# Mutations in a minibinder against bacterial adenine phosphoribosyltransferase

The target is a bacterial adenine phosphoribosyltransferase.

Target sequence: MHPPVPSLTDTTLVADLNARLRDVPDFPKPGIVFKDITPVLADPRLFGRVIDAMSAPFRGQHVTKVVGVEARGFLLGAPIALALNAGFVPARKPGKLPHRSVVERYSLEYGSDGVEMHEDAILQGERVLVVDDVLATGGTAEATARLVSRLGGELVGFCFLLSLDFLEGPNRLGRERVTTLLTF

Starting minibinder sequence: SPPRFRAFPISDMQRDDVEEELRRQLREVRARAGSPADRRRIAELERMLELLREHPDLVSIPLDARN

Here is the predicted structure of the unmutated complex.
Amino acid sequence: MHPPVPSLTDTTLVADLNARLRDVPDFPKPGIVFKDITPVLADPRLFGRVIDAMSAPFRGQHVTKVVGVEARGFLLGAPIALALNAGFVPARKPGKLPHRSVVERYSLEYGSDGVEMHEDAILQGERVLVVDDVLATGGTAEATARLVSRLGGELVGFCFLLSLDFLEGPNRLGRERVTTLLTF
Amino acid sequence: SPPRFRAFPISDMQRDDVEEELRRQLREVRARAGSPADRRRIAELERMLELLREHPDLVSIPLDARN
């Protein structure tokens, strides 16, 4: 018997998140309702609760680095790194980092999609958590995990604020390795 | 009134993969026998792809989908 996939579903936290996510009607155009997460970030108690909930499954797992994927993954990854007493590592589009870096590509057709990290960001044997705000297809996160492995790190898992499950990201990454607070 | 969609921000690092997955889903639905539900899904996916092209930093889902 396998344990169930870890769930961050706290019905009170989920309800509070849904209440504070801002619906912006008719943005960017009529007929669209944009989901804006900035009110969650601006509320210090809710923001703290979100960071605690995202961090909790990884306490005691000896995470030493949190990789946040640009740009909004930085907003969650850095506080999570602090909560876990881990270092923060940015993962960015190729060409954005100012020092020697390694790159992983993941698009098959038109070839320019990729992610990069500094070559010295992860040391051999370090335990690494990958963080972003939205799990879409999982391609960026998967490429980030490959960079972690290439640098000698051990992936502990993936953590996201929300998942767009119809894009199949959890299946791509392995549901047992994915933690999310909200699913759409 | 036009169909309503909910949009979520994505990075441009995610855009090509999202487009590829939406096109994959569209191909699968088009290959089916075209029930009213299939035709509705085709229209939804076509609109979602159009919105992604117009706004590459957003992905949209039908508003009737779960939160």

All structures and binding outcomes here are computed predictions, not measurements.

## Contacts around target Phe166 and Phe184

The first candidate combines Leu51→Pro and Ile61→His, and its predicted engagement of the target falls far below that of the starting design. In the binder's second helix, Leu51 rests against target Ile32, whereas proline makes no stable contact and may distort the helix. On the second strand, Ile61 touches target Phe166 and Phe184, but the more polar histidine keeps only Phe166. Either change could be responsible.

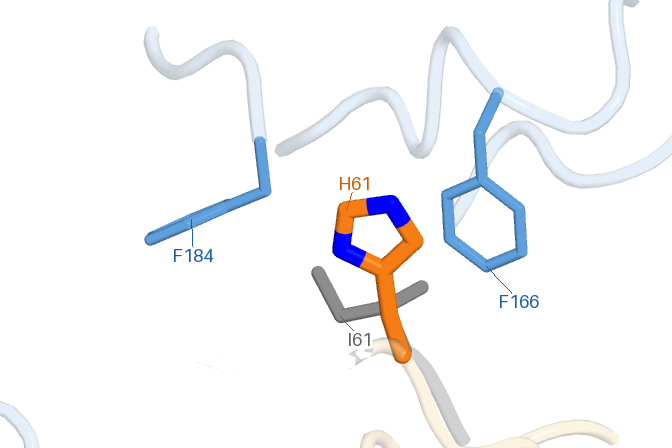
Ile61→His near target Phe166 and Phe184, with the old side chain in gray, the new one in orange and target residues in blue. Dashes in these pictures mark polar contacts in a single prediction; the text goes by what most predictions agree on, which may be fewer bonds.

In silico, Phe8→Met with Asn67→Trp should lower affinity. Phe8, on the binder's first strand, lies against target Lys35, Leu162, Leu164 and Phe184. Methionine loses Phe184, suggesting that a flexible chain fills this largely nonpolar site less well than a ring. Neither residue at the binder's terminal position 67 holds a contact.

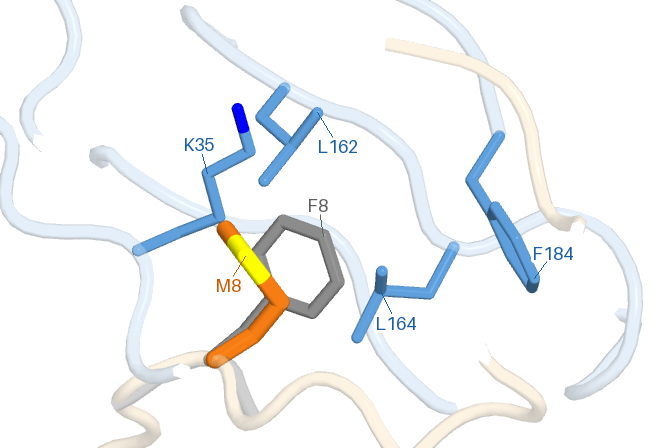
Phe8→Met beside target Lys35, Leu162, Leu164 and Phe184.

## The first helix and its flanking residues

Arg4→Ala and Asp16→Phe are examined next, and predicted binding is essentially unaffected. Ala4, in the binder's opening loop, forms a backbone hydrogen bond with target Gly31, which Arg4 only grazes. In the first helix, Phe16 exchanges an unfavorable approach to the like-charged target Asp113 for packing on target Tyr110. The loss of contact between binder Ile61 and target Phe166 may offset these gains.

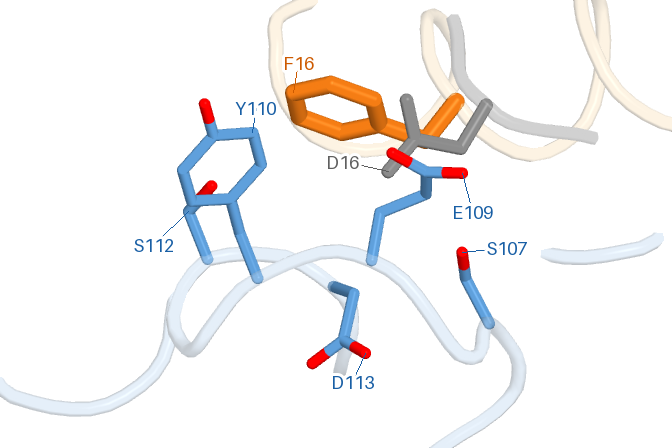
Asp16→Phe near target Tyr110 and Asp113.

It would seem that Gln14→His with Asn67→Trp leaves predicted affinity much lower. Gln14, in the first helix, hydrogen-bonds to the backbone of target Val134. Histidine bonds instead to target Asp132 and Thr140, and Trp67 now reaches target Phe166. The binder shifts on the target, weakening the hold of its Ala7 and Met13, so the new contacts appear to cost established ones.

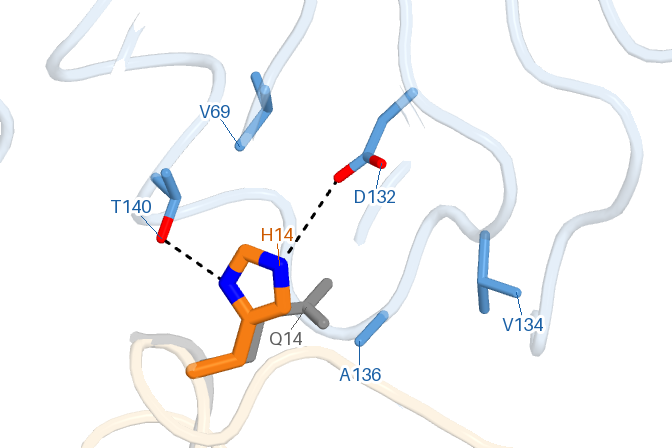
Gln14→His among target Asp132, Val134 and Thr140.

## The first strand and opening loop

The Ala7→Ser, Phe8→Tyr candidate is predicted to bind less strongly than the best design so far, still the starting sequence. Ser7 preserves alanine's backbone hydrogen bonds to target Val33 and Lys35 and its packing on target Phe34. Tyr8 loses target Leu162. Both mutations add a hydroxyl beside nonpolar surface, a plausible but unseparated cost.

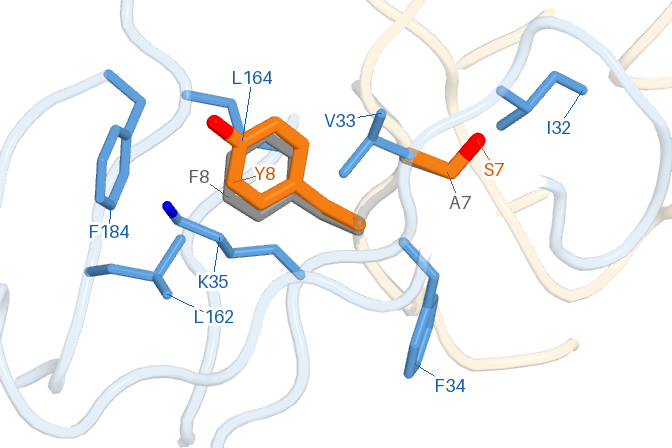
Phe8→Tyr and Ala7→Ser alongside target Phe34, Lys35, Leu162 and Phe184.

With Pro3→Leu and Ser60→Gly, computed engagement is comparable to that of the best design so far. Before and after, binder position 3 only skims target Gly31, and position 60, on the second strand, only skims target Phe166. Such peripheral side chains probably contribute little.

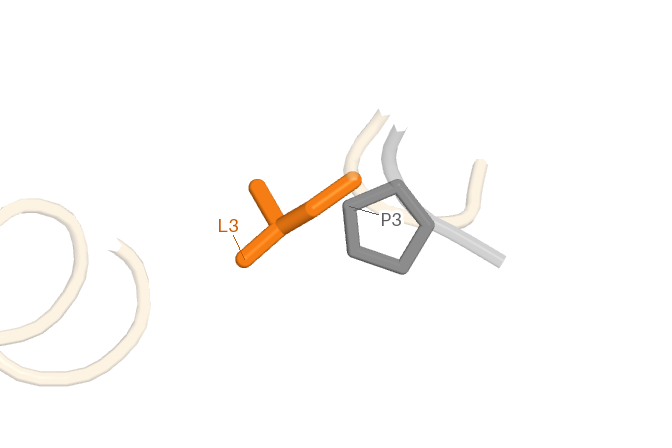
Pro3→Leu, with no target residue close enough to be drawn.

In silico, Ala7→Asp with Asp17→Glu should lower affinity sharply. Asp7 retains the backbone pairing but places a charge against target Ile32 and Phe34. In the first helix, Glu17 gives up aspartate's salt bridge to target Arg172 and hydrogen-bonds to target Tyr106, Thr137, Gly139 and Thr140. Binder Glu20 and Arg27 also gain contacts at target Leu108 and Glu109. The cost of stripping water from the new carboxylates may outweigh these additions.

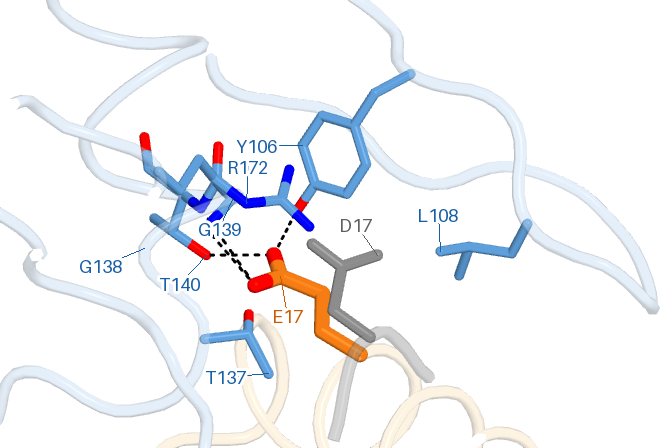
Asp17→Glu among target Tyr106, Thr137, Gly139, Thr140 and Arg172.

The next candidate carries Arg4→Asn and Phe5→Trp, which leave modelled binding about the same. Binder position 4 remains at the fringe of target Gly31. On the first strand, Trp5 reproduces phenylalanine's backbone bonds to target Gly31 and Val33 and its packing on target Ile32, so the larger ring seems tolerated without benefit.

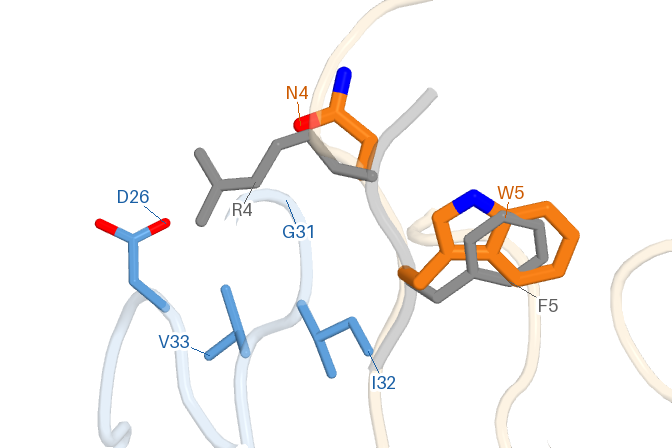
Phe5→Trp and Arg4→Asn beside target Gly31, Ile32 and Val33.

## Charges near target Lys29

It would seem that Arg47→Lys with Glu54→Lys leaves predicted affinity about where it was. Both lie in the binder's second helix. Position 47 stays positive near target Lys29, while Lys54 turns a salt bridge with that residue into a like-charge pairing. The bridge evidently matters little, perhaps because water screens it.

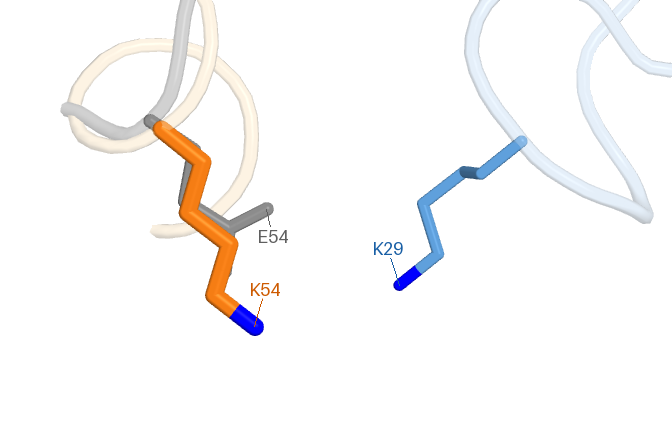
Glu54→Lys near target Lys29.

## Sites at target Tyr106 and Phe34

The Arg6→Leu, Asp17→His candidate is predicted to bind more strongly than the best design so far. On the first strand, Leu6 removes a positive charge beside target Lys35 while packing on it and on target Val33. His17 forfeits the salt bridge to target Arg172, keeps target Tyr106 and Thr137, and adds target Leu108 and Gly139. Reduced repulsion and broader ring packing could each help. Binder Glu20 and Arg27 again engage target Leu108 and Glu109, but they also do so in the much poorer Glu17 candidate. Both mutations are carried forward.

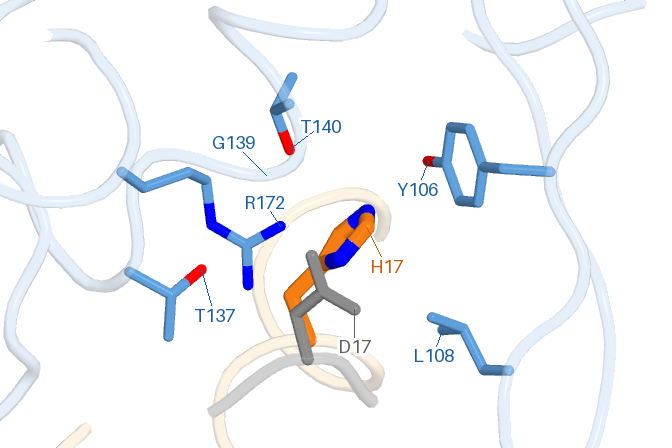
Asp17→His among target Tyr106, Leu108, Thr137, Gly139 and Arg172.

With Pro9→Ala and Leu58→Ile, computed engagement improves on the best design so far. Ala9, on the first strand, keeps the backbone hydrogen bond to target Arg72 but loses proline's packing there and on target Phe34. Ile58, on the second strand, touches target Pro28 and Phe34 as leucine does. Elsewhere, binder Leu51 gains target Pro28 and Lys29, and binder Ile61 gains target Leu164. This suggests closer seating, although neither mutation can be credited alone. Both join Leu6 and His17 in the best design so far.

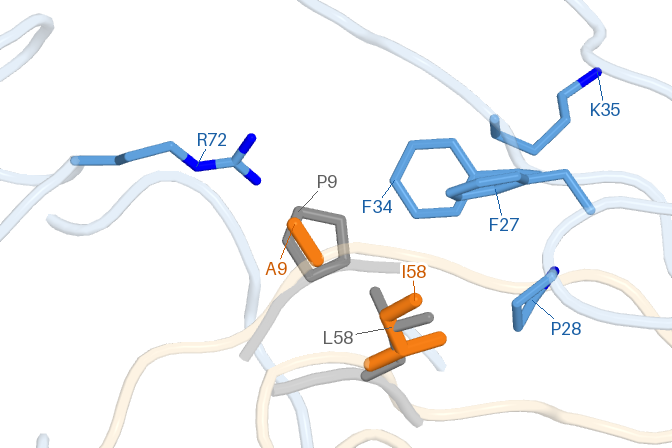
Pro9→Ala and Leu58→Ile near target Pro28, Phe34 and Arg72.

In silico, Ala7→Glu with Ile58→Ala should lower affinity. Glu7 keeps the backbone pairing but, like aspartate, sets a charge against target Ile32 and Phe34. Ala58 loses target Pro28 and hardly reaches Phe34, and binder Leu51 loses its recently gained contacts. This nonpolar patch is probably left both underfilled and too polar.

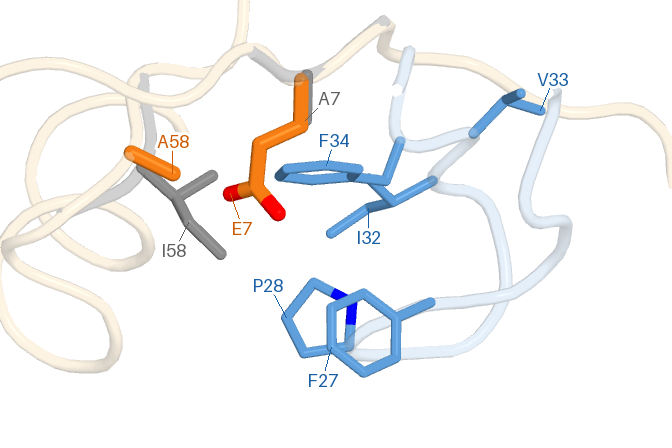
Ala7→Glu and Ile58→Ala around target Pro28, Ile32 and Phe34.

Here His17→Ile and Glu50→Tyr are examined, and predicted binding is diminished. In the best design so far, His17 also hydrogen-bonds to target Tyr106. Isoleucine cannot, and it loses target Leu108 as well, suggesting that hydrophobicity alone is insufficient here. In the second helix, Glu50 only brushes target Lys29, and tyrosine finds no lasting partner.

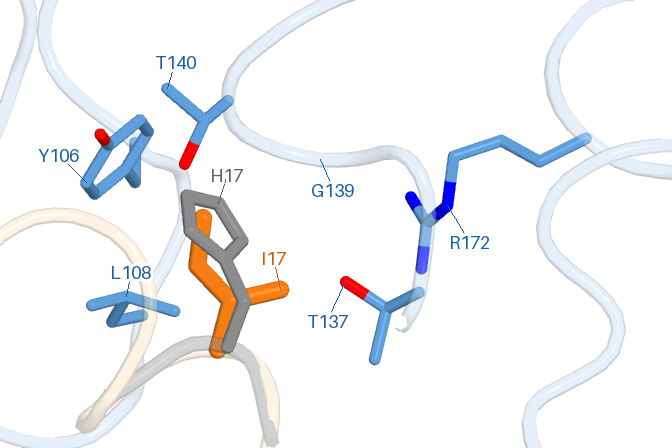
His17→Ile among target Tyr106, Leu108, Thr137 and Gly139.

## Side chains along the paired strand

It would seem that Leu6→Lys with Phe8→Val leaves predicted affinity lower. Lys6 adds a contact with target Phe184 but restores a positive charge beside target Lys35. Val8 touches the same residues as phenylalanine, presumably with less surface. Binder Ile61 also loses target Phe184, and binder Arg41 and Leu45 lose target Phe166, consistent with looser packing nearby.

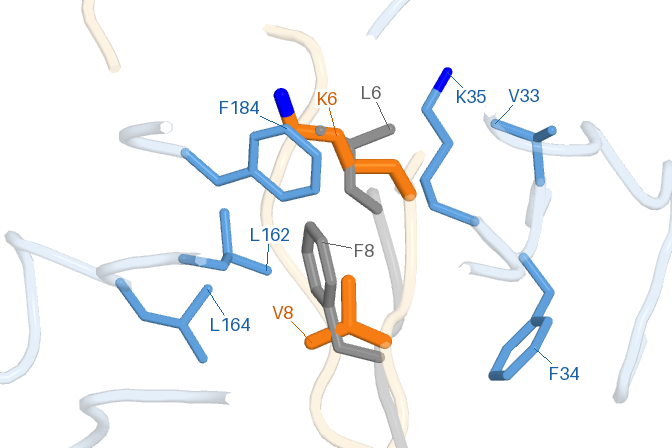
Phe8→Val and Leu6→Lys beside target Lys35, Leu162, Leu164 and Phe184.

The Phe5→Gln, Glu50→Trp candidate is expected to bind less strongly than the best design so far. Gln5 keeps the backbone bonds to target Gly31 and Val33, so its contacts do not explain the decline. Trp50 settles against target Lys29, while binder Leu51 and Glu54 lose that residue, possibly displaced by the bulky ring.

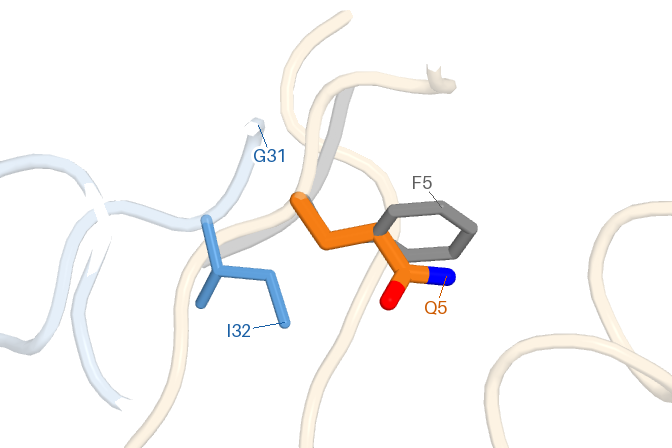
Phe5→Gln near target Gly31 and Ile32.

## The first helix and second strand

With Arg23→Ala and Ile58→Glu, computed engagement is reduced. Shortening Arg23, in the first helix, removes its packing on target Tyr110. Glu58 still meets target Phe34, but both it and binder Leu51 lose target Pro28. As with alanine, the result is consistent with position 58 needing nonpolar bulk.

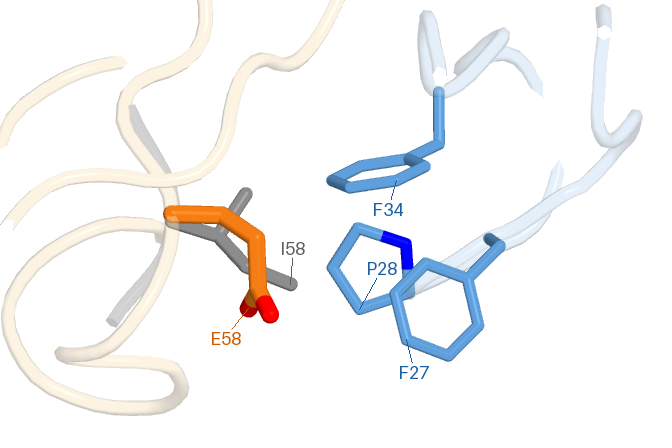
Ile58→Glu beside target Phe27, Pro28 and Phe34.

In silico, Glu20→Trp with Leu22→Ile should not appreciably alter affinity. Both sit in the first helix. Trp20 trades a hydrogen bond to the backbone of target Glu109 for packing that spans target Leu108, Glu109 and Tyr110, apparently an even exchange. Ile22 gives up only glancing contacts with target Phe166 and Leu167.

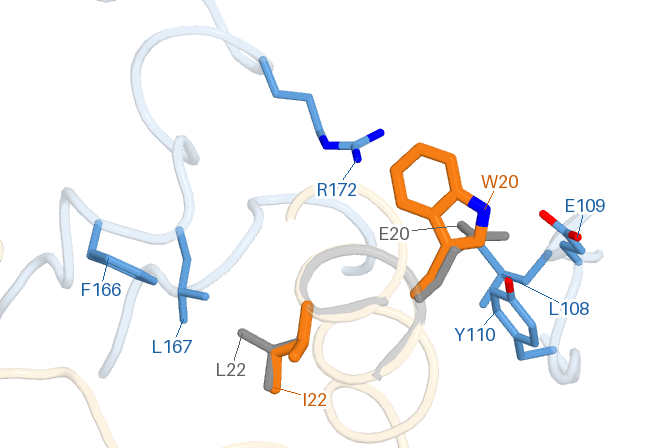
Glu20→Trp and Leu22→Ile with target Leu108, Glu109, Tyr110, Phe166 and Leu167.

When Asp12→Asn and Pro62→Ser are combined, predicted binding is diminished. Neutral Asn12, in the first helix, cannot keep aspartate's salt bridge to target Lys93. On the second strand, Ser62 loses proline's packing on target Phe166, and binder Arg41 and Leu45 leave that ring too. Either the lost charge pair or the lost packing could account for the decline.

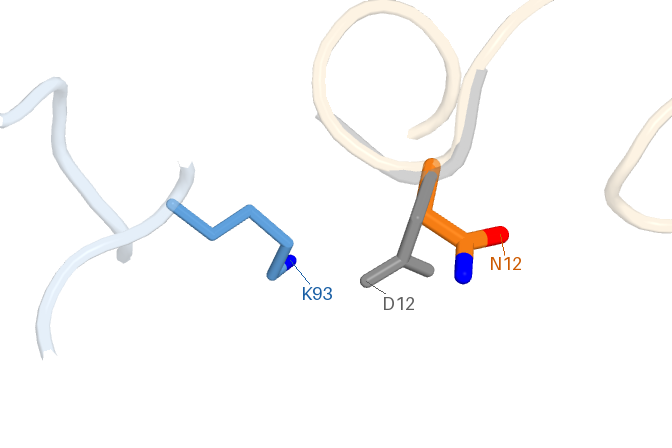
Asp12→Asn near target Lys93.

## The final design

The best design overall carries Arg6→Leu, Pro9→Ala, Asp17→His and Leu58→Ile. It is predicted to bind better than the starting design, and its interface is modelled with confidence.

Final sequence: SPPRFLAFAISDMQRDHVEEELRRQLREVRARAGSPADRRRIAELERMLELLREHPDIVSIPLDARN

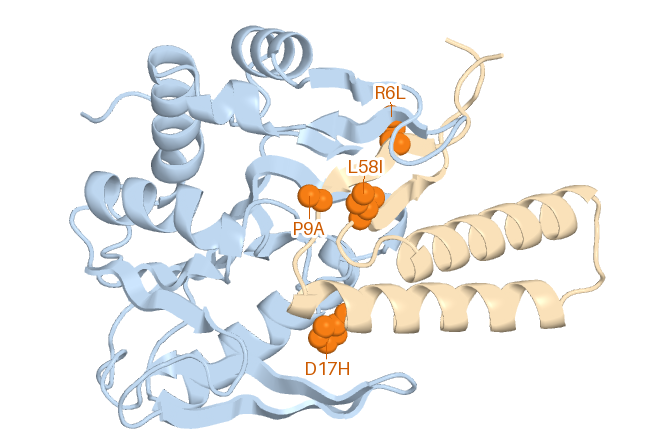
The final complex, with the target in pale blue, the binder in pale orange and side chains that differ from the start as orange spheres.

## What the predictions favor for this target

Because every candidate pairs two mutations, preferences at single positions are inferences.

The predictions favor a binder strand whose backbone pairs with target Gly31, Val33 and Lys35. Along it, they favor an aromatic residue at position 5, uncharged leucine at 6 beside target Lys35, and alanine at 7 and 9. Phenylalanine suits position 8, against target Leu162, Leu164 and Phe184; candidates with methionine, tyrosine or valine there all fare worse.

In the first helix, the favored arrangement has Asp12 paired with target Lys93, Met13 packed against target Glu70, Arg92, Lys93 and Thr140, and Gln14 bonded to the backbone of target Val134. Position 17 appears to prefer histidine, which can both pack and hydrogen-bond at target Tyr106.

Nonpolar side chains appear to carry much of the rest: binder Leu51 and Ile58 at target Pro28, Ile32 and Phe34, and binder Leu45, Met48, Ile61 and Pro62 around target Phe166. Binder positions 3, 4, 16, 20, 22, 47, 54 and 60 tolerate the substitutions tried.

The predictions argue against acidic residues at binder position 7, small or charged ones at 58, large aromatics at 50, and proline within the second helix. Extra hydrogen bonds bring no predicted advantage in candidates that shift the binder or place charge against nonpolar surface.